Design review of an antibody Fv against the molybdopterin synthase sulfur carrier subunit

The target is the molybdopterin synthase sulfur carrier subunit: MMKVLFFASYREQLNCNELMLSADEQPATLSELRKQLSEKGDDWREVMEDGRTLVAVNQAMTRRDAELKDGDEVAFFPPVTGG

The starting Fv, numbered sequentially along each chain, is: VH: EVKLLESGPGLVAPSESLSITCTISGFSLTENDISWIRQPPGKGLEWLGVIWSDGSTDFNSLFKSRLSITRDNSKSQVFLEMDSLQTDDTAMYYCAKLDELTGPLYWGQGTSVTVSS VL: EIVMTQSPKFMSTSIGDRVNITCKATQNVDFVLTWYQQKPGQSPQALIFLIMVRNTGVPARFTGSGSGTDFTLTINNVKSEDLADYFCLQNLQLPWTFGSGTKLEIK

Predicted starting complex, target first:
């Protein structure tokens, strides 16, 4: 299983705290994960296509595309608000 | 390599003023934010204030009337000044470089200030 | 201002144990929550930021969890070098406020 977590306003916007992806549903890369999730609806597309979205894989900040495997945990956070 | 070093008077008499210098290296004050934090002996951390990269400041309201934070970009120095010190202002004083995601991330080693007659 | 309350204030534990330290905020701090470790005689060091993201070099036995107002720092397989004070920080809203602190001691 792959776990996908959403924080702060994303939980309300997506009406989702977490997703569990079975082996048949798991993308091979973070980019593929974002594309797969963006297809779930307009709110999902807004979040996944936002370049300012913060992403952590296995509790480490990830700023580039990354390979994903079974058992990985991916977390999405909104951009930190300035000012 | 990011470094911060605090330098202060060590001992201050009650009702006098405190001046602490934070000397930084490895980054630019015009592109980074510096915060001051203190820790009374055996106690927790107190946020004092911040000087933002644009030179503007914000202060903890508990200290705002007594605090000033300024900088000299050409010397890579940030200054904390506090007026009307009392014995409960005895603490370790830190400067820290802020990170957008973490908050205070790189801390100096601190400078000890004792307020005693 | 947002008050951050930590629990417990003191904890005595054994090497190999699992420790939970909690931090509760009086208002929602979203995800802007950092955990610091302060070893005796040292300045604070960031362990975990954004609730659950480990800072560079922090061992995987340190994990963070929670959301909104309730947050937990978990130390699995406690080691002697974990003897320290632990603090949470919210820096979403000025004034930035630290938790009251938790002193972890090793038996």
């Amino acid at each position: 299983m792959m776990k996908v977590l959403f924080f702060a306003s994303y939980r309300e916007q997506l009406n989702c705290n977490e997703l569990m992806l079975s082996a048949d549903e798991q993308p091979a890369t973070l980019s593929e994960l974002r594309k797969q999730l963006s297809e779930k609806g307009d709110d999902w597309r807004e979040v996944m296509e936002d370049g300012r979205t913060l992403v952590a894989v296995n509790q480490a900040m990830t700023r580039r595309d990354a390979e994903l495997k079974d058992g990985d945990e991916v977390a999405f956070f909104p951009p930190v608000t300035g000012g | 390599e990011v470094k911060l070093l605090e330098s202060g008077p060590g001992l201050v008499a009650p009702s006098e003023s405190l001046s602490i210098t934070c000397t930084i290296s490895g980054f630019s004050l015009t592109e980074n934010d510096i915060s001051w934090i203190r820790q009374p002996p055996g106690k927790g951390l107190e946020w004092l204030g911040v000087i933002w990269s644009d030179g503007s400041t914000d202060f903890n309201s508990l200290f705002k009337s007594r605090l000033s934070i300024t900088r000299d970009n050409s010397k890579s120095q940030v200054f904390l000044e506090m007026d009307s010190l009392q014995t409960d202002d005895t603490a370790m004083y830190y400067c820290a470089k802020l990170d957008e995601l973490t908050g205070p991330l790189y801390w100096g080693q601190g400078t000890s200030v004792t307020v005693s007659s | 201002e947002i008050v951050m309350t930590q629990s417990p204030k003191f904890m005595s534990t054994s090497i190999g144990d699992r420790v939970n330290i909690t931090c509760k905020a009086t208002q929602n701090v979203d995800f802007v929550l950092t955990w610091y470790q302060q070893k005796p005689g040292q300045s604070p060091q960031a362990l975990i930021f954004l609730i659950m993201v480990r800072n560079t070099g922090v061992p995987a036995r340190f994990t963070g969890s929670g959301s909104g107002t309730d947050f937990t720092l978990t130390i699995n397989n406690v080691k002697s070098e974990d003897l320290a004070d632990y603090f949470c920080l919210q820096n979403l809203q000025l004034p930035w406020t630290f938790g009251s602190g938790t002193k972890l001691e090793i038996k």

All structures and binding outcomes here are computer predictions, not measurements.

The first variant carries light-chain V53L, and its predicted engagement of the target wanes. In the starting design, which serves as the template, Val53 in CDR-L2 rests against the target's Ala60, Met61 and Phe77. With leucine there, the complex cannot be placed reliably. The longer side chain may fit poorly where compact valine sits, and the template is kept.

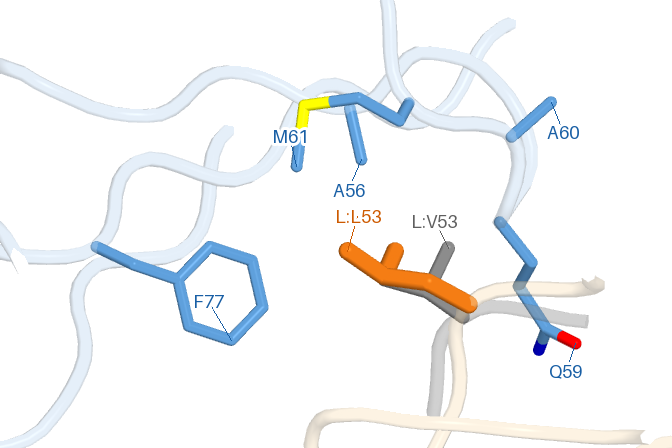
Light-chain V53L near target Ala60, Met61 and Phe77, with the old side chain in gray, the new one in orange and target residues in blue. Here and below, any dashes link polar atoms that lie close in one sampled model; only those that persist from model to model count as bonds in the text.

In the variant combining light-chain F31L and V53A, predicted recognition is poorer than in the template. Phe31 in CDR-L1 lies against the target's Ala8, Phe77, Pro78 and Val80. The mutations remove its ring and trim Val53, so both take nonpolar surface away from around target Phe77. No dependable binding mode emerges, and their effects cannot be separated.

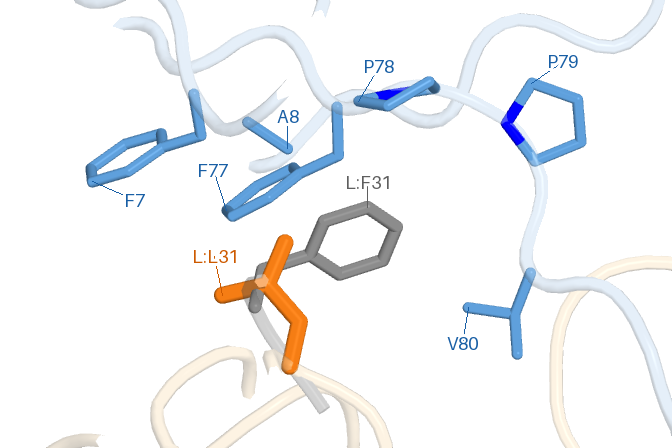
Light-chain F31L beside target Ala8, Phe77, Pro78 and Val80.

Light-chain F31I, made alone, is predicted to destabilize binding. Isoleucine is hydrophobic, but it branches next to the backbone and lacks the flat face that Phe31 offers the target's Phe77 and Pro78. Its contacts are unknown because the modelled arrangement is uncertain, though the outcome suggests that hydrophobicity alone is insufficient here.

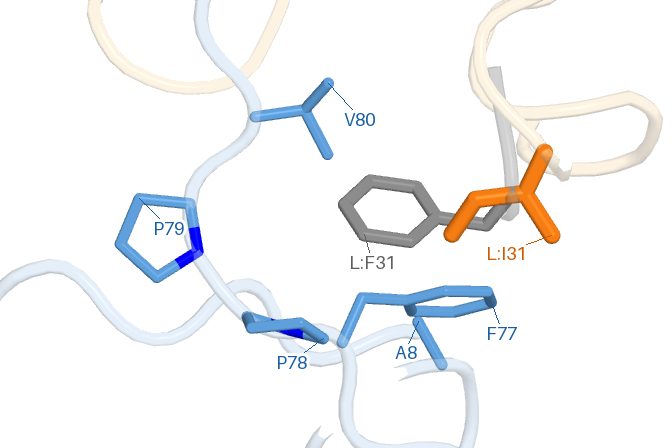
Light-chain F31I with target Ala8, Phe77, Pro78 and Val80.

With heavy-chain E100Y, modelled engagement weakens. Glu100 in CDR-H3 only grazes the target's Val80, and the tyrosine variant yields no trustworthy complex. So marginal a contact does not explain the loss. The starting design remains the template.

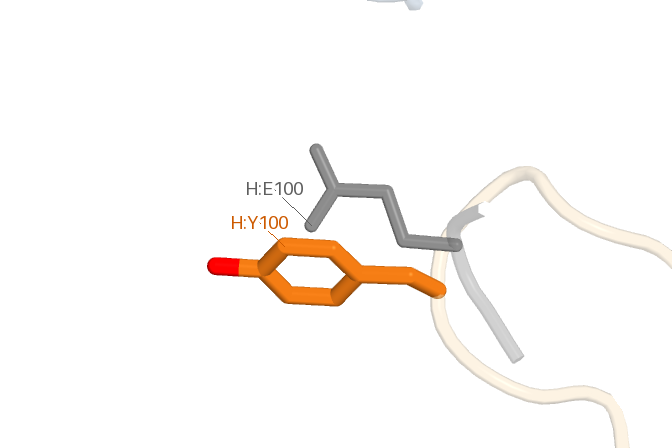
Heavy-chain E100Y, with the variant laid onto the template's pose and no target residue close enough to draw.

The variant with light-chain L50E and R54P is expected to recognize the target less well than the template. Leu50 touches the target's Phe77, while Arg54 hydrogen-bonds to the backbone of target Asn58 and to Gln59, including a bond between the two main chains. Glutamate brings charge to a nonpolar contact, and proline has neither arginine's polar side chain nor a backbone NH. Either could do the damage, and the variant's position on the target is unresolved.

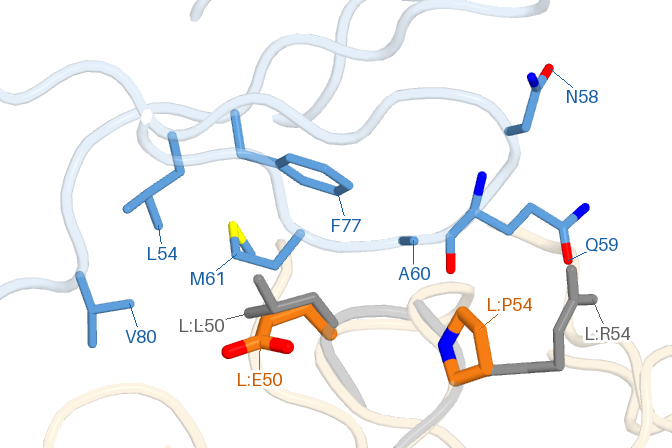
Light-chain L50E and R54P, laid onto the template's pose near target Asn58, Gln59 and Phe77.

The light-chain F31H mutation is computed to stabilize binding. His31 keeps phenylalanine's contacts with the target's Ala8, Phe77 and Pro78, gives up Val80, and adds a hydrogen bond to the Pro78 backbone. Light-chain Val32 now meets target Val80 and light-chain Phe49 reaches target Met61, while light-chain Met52 leaves target Ala75. Histidine probably suits this spot because it preserves a flat ring while supplying a donor for the backbone carbonyl. This variant becomes the template.

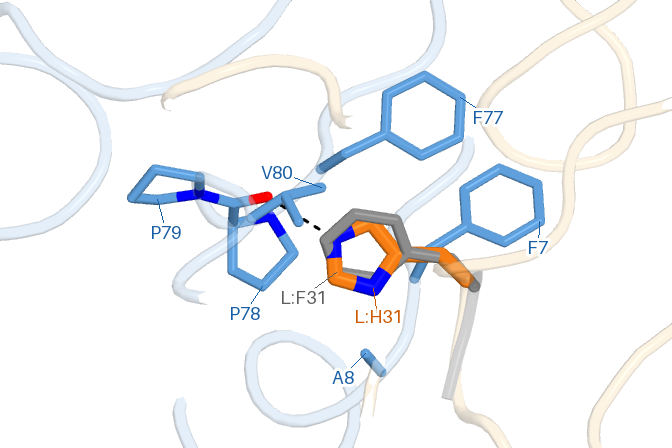
Light-chain F31H alongside target Ala8, Phe77, Pro78 and Val80.

Light-chain M52W intensifies predicted engagement greatly. In the template, Met52 in CDR-L2 contacts the target's Gln59 and Phe77. Trp52 keeps these and extends to the strand residues Leu5, Phe7, Ala56, Glu73 and Ala75, as well as loop residue Asn58. The broad, rigid indole appears to cover a largely nonpolar surface that slender methionine leaves open. Light-chain Asp30 and Val32 lose touch with target Ala8 and Val80, respectively, but the mutation is carried forward.

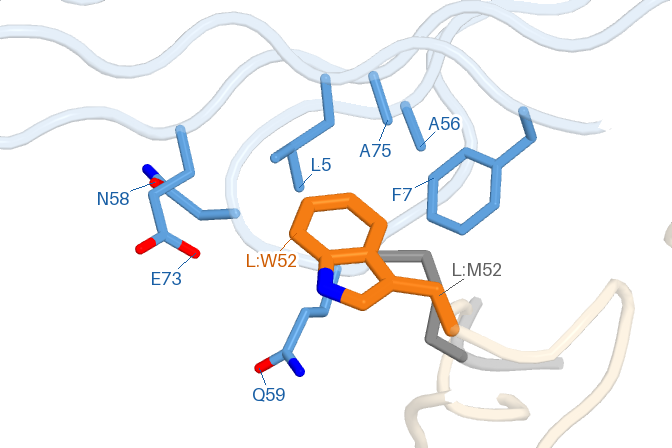
Light-chain M52W among target Leu5, Phe7, Ala56, Asn58, Gln59, Glu73 and Ala75.

In the variant pairing heavy-chain I34V with light-chain W52L, modelled recognition is far poorer than in the template. Heavy-chain position 34, in CDR-H1, has no persistent target contact with either residue. Leu52 retains only the target's Phe7, Gln59 and Phe77. Light-chain Phe49 and Arg54 also stop resting on target Met61 and Gln59, respectively, though light-chain Asp30 regains target Ala8. Loss of the indole is the likelier cause, but an indirect effect of I34V cannot be excluded.

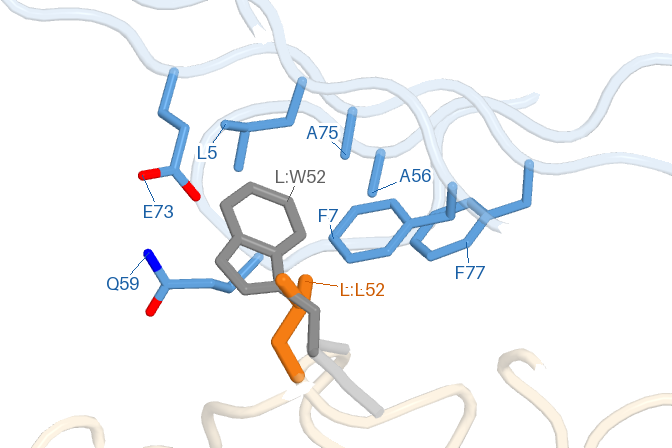
Light-chain W52L facing target Leu5, Phe7, Ala56, Gln59, Glu73, Ala75 and Phe77.

Together, heavy-chain L101E and light-chain F49Y are predicted to be stabilizing. Leu101 in CDR-H3 lies against the target's Leu54 and Val80. Glu101 still touches Leu54, but forms a salt bridge with target Arg63 and a main-chain hydrogen bond with Val80. Framework Tyr49 contacts target Met61 as phenylalanine does, and light-chain Asp30 and Val32 both meet the target again. The charge pair is a plausible source of the gain, although neither mutation is tested alone. Both enter the template.

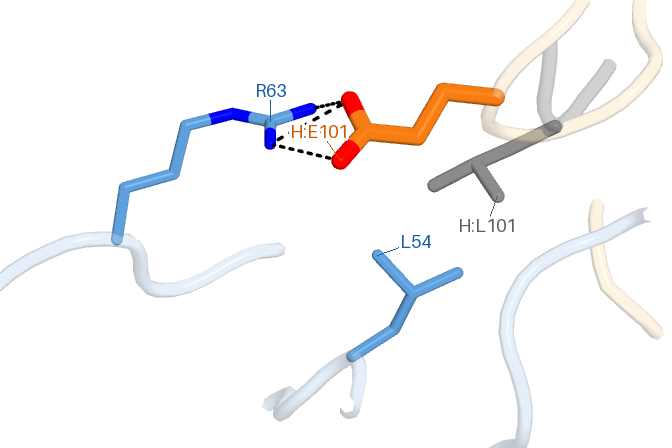
Heavy-chain L101E near target Leu54 and Arg63, with the old binder laid onto the new pose.

Predicted engagement by the light-chain H31L variant falls sharply. Leucine can reproduce neither the ring that His31 sets against the target's Ala8, Phe77 and Pro78 nor its hydrogen bond to the Pro78 backbone, and the complex no longer settles into a credible arrangement. As with F31I, the outcome points to a preference for a planar side chain. His31 stays.

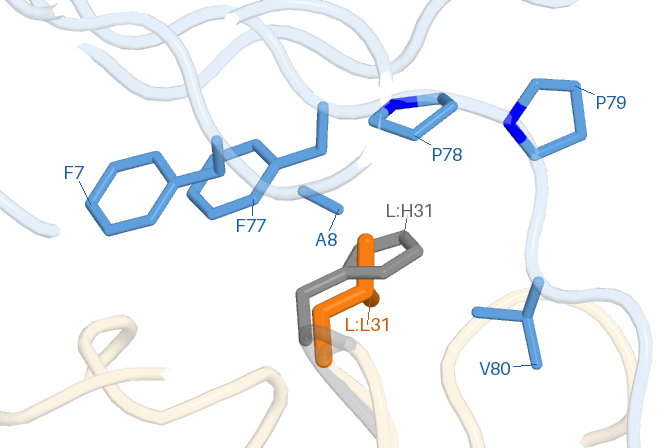
Light-chain H31L next to target Ala8, Phe77 and Pro78.

With light-chain D30E and W52R, computed recognition is poorer than in the template. Asp30 in CDR-L1 rests on the target's Ala8, which Glu30 merely brushes. Arg52 keeps target Phe7 and Phe77 and forms a salt bridge with Glu73, but loses tryptophan's other contacts. Light-chain Arg54 gains a hydrogen bond to the backbone of target Asn58. The new polar bonds apparently fail to repay the lost packing, though each mutation's share is unknown.

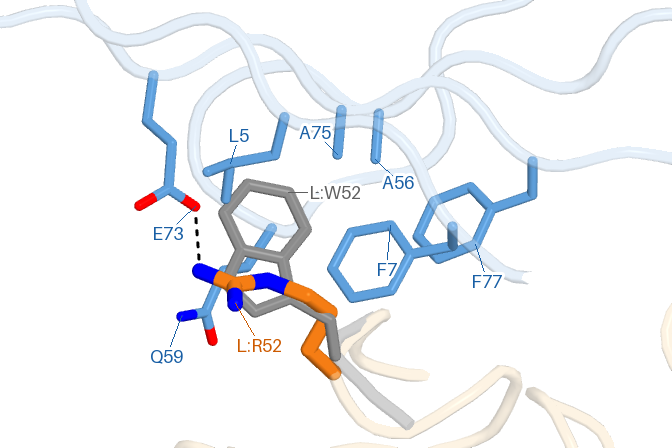
Light-chain W52R with target Leu5, Phe7, Glu73, Ala75 and Phe77.

The combination of heavy-chain E101Y and light-chain W52L is expected to be strongly destabilizing. Tyr101 lies against the target's Leu54 and Val80, without glutamate's salt bridge to Arg63 or the main-chain bond to Val80. Leu52 again reaches only target Phe7, Gln59 and Phe77. Both variants containing W52L fare much worse, which casts suspicion on it and leaves the cost of E101Y unclear.

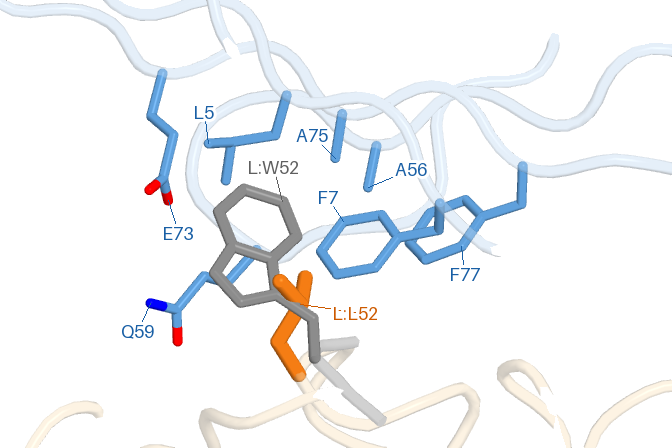
Light-chain W52L opposite target Leu5, Phe7, Ala56, Gln59, Glu73, Ala75 and Phe77.

Modelled engagement drops steeply in the variant with heavy-chain E101N and light-chain I51G. Shorter and uncharged, Asn101 keeps the target's Leu54 but loses the bonds to Arg63 and Val80. Ile51 in CDR-L2 leans on target Phe7, whereas Gly51 makes no lasting contact and may loosen the loop beside Trp52. Either change could account for the decline.

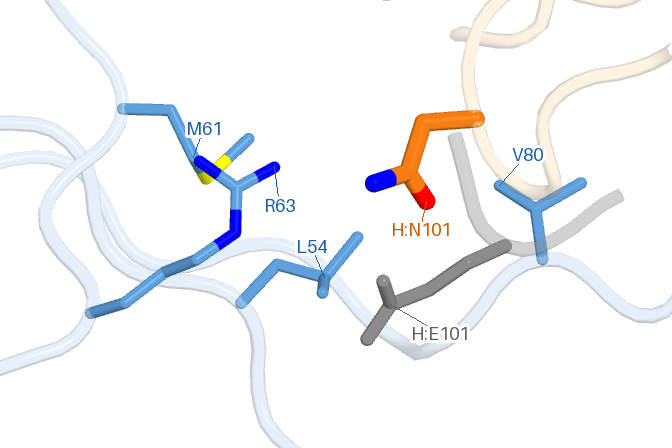
Heavy-chain E101N near target Leu54, Met61, Arg63 and Val80.

When light-chain V53L is tried on the current template, predicted recognition is far poorer. Leu53 keeps valine's contacts with the target's Ala60, Met61 and Phe77 and adds Ala56 and Gln59. Elsewhere, heavy-chain Glu101 loses its main-chain bond to target Val80, and light-chain Asp30 and Val32 slip off target Ala8 and Val80. The extra bulk may shift how the Fv sits. Touching more of the target need not mean a better fit, and Val53 is retained.

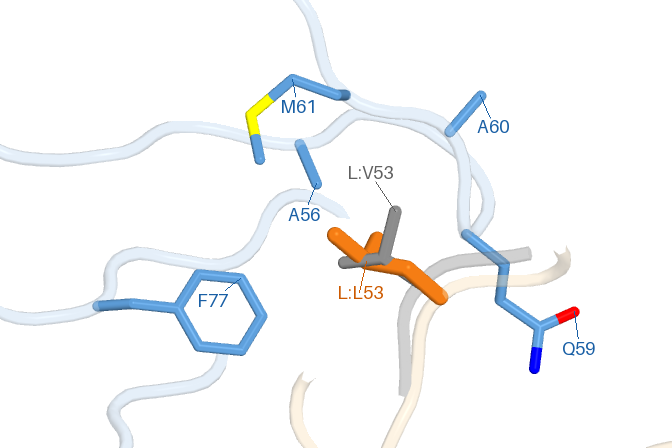
Light-chain V53L among target Ala56, Gln59, Ala60, Met61 and Phe77.

Light-chain I51T is computed to destabilize binding greatly. Threonine branches like isoleucine but is smaller and polar, and it does not maintain the contact with the target's Phe7. As a lone mutation, it suggests that this modest hydrophobic contact, or the support isoleucine gives its loop, matters considerably. It also makes I51G a credible contributor to the earlier loss.

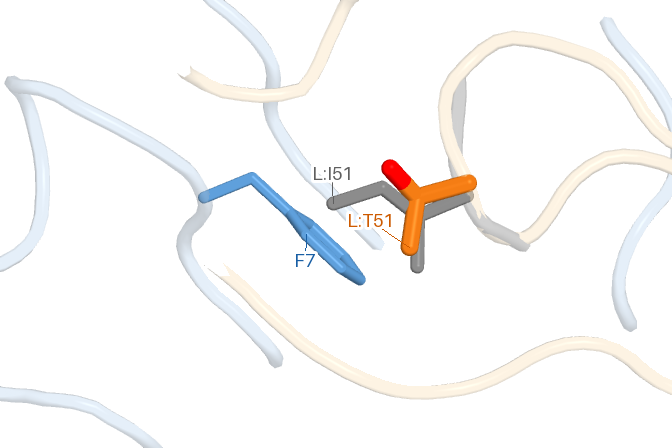
Light-chain I51T beside target Phe7.

With heavy-chain W52H and T102V, predicted engagement persists about unchanged. Heavy-chain Trp52 in CDR-H2 only skims the target's Gly83, and Thr102 in CDR-H3 lightly touches target Leu54, Met61, Arg63 and Val80. Neither replacement holds a contact, consistent with peripheral roles. The bond from heavy-chain Glu101 to target Val80 and the contact of light-chain Asp30 with target Ala8 also disappear, so those losses alone probably do not explain the V53L outcome. The template is kept.

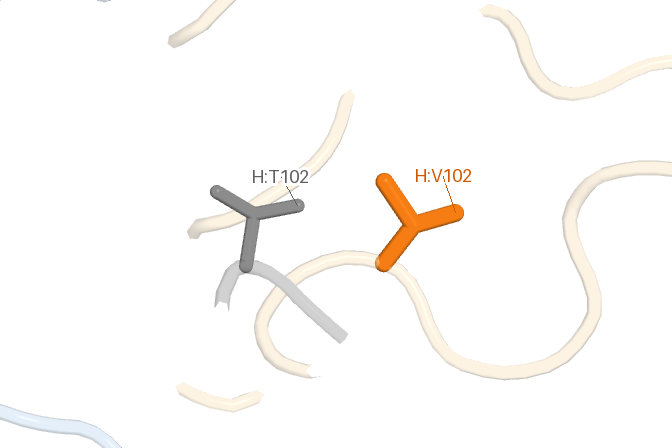
Heavy-chain T102V, with the old binder laid onto the new pose and no target residue close enough to draw.

The best design overall carries light-chain F31H, F49Y and M52W with heavy-chain L101E. It is predicted to bind far better than the starting design, through a confidently modelled interface. Its sequence is: VH: EVKLLESGPGLVAPSESLSITCTISGFSLTENDISWIRQPPGKGLEWLGVIWSDGSTDFNSLFKSRLSITRDNSKSQVFLEMDSLQTDDTAMYYCAKLDEETGPLYWGQGTSVTVSS VL: EIVMTQSPKFMSTSIGDRVNITCKATQNVDHVLTWYQQKPGQSPQALIYLIWVRNTGVPARFTGSGSGTDFTLTINNVKSEDLADYFCLQNLQLPWTFGSGTKLEIK

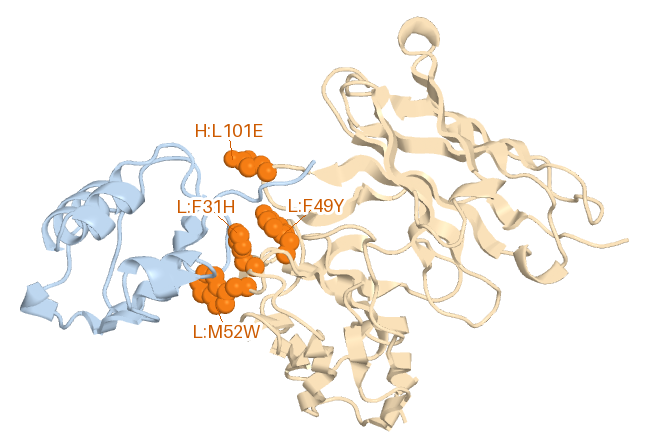
The whole final complex, with the target in pale blue, the binder in pale orange and the side chains that differ from the start as orange spheres.

Against this target, the predictions favor an interface carried mainly by the light chain, around the target's Phe7 and Phe77. Light-chain position 52 does best with tryptophan's broad ring spread over the target's strands. Beside it, the predictions favor hydrophobic isoleucine at 51 for target Phe7 and compact valine at 53 for target Ala60, Met61 and Phe77. Light-chain position 31 prefers a flat ring, ideally histidine, which also hydrogen-bonds to the backbone of target Pro78.

On less direct evidence, the predictions favor glutamate at heavy-chain 101, opposite target Arg63, adopted along with light-chain Tyr49 against target Met61. Light-chain Leu50 and Arg54, which meet target Phe77 and Gln59 respectively, are worth keeping, though they are only changed together. The hydrogen bond from light-chain Ser67 to target Arg11 is untested.

In the light chain, the predictions argue against aliphatic residues at 31, small or polar ones at 51, leucine or arginine in place of Trp52, and extra bulk at 53. In the heavy chain, they discourage tyrosine at 100, while positions 52 and 102 appear to tolerate change.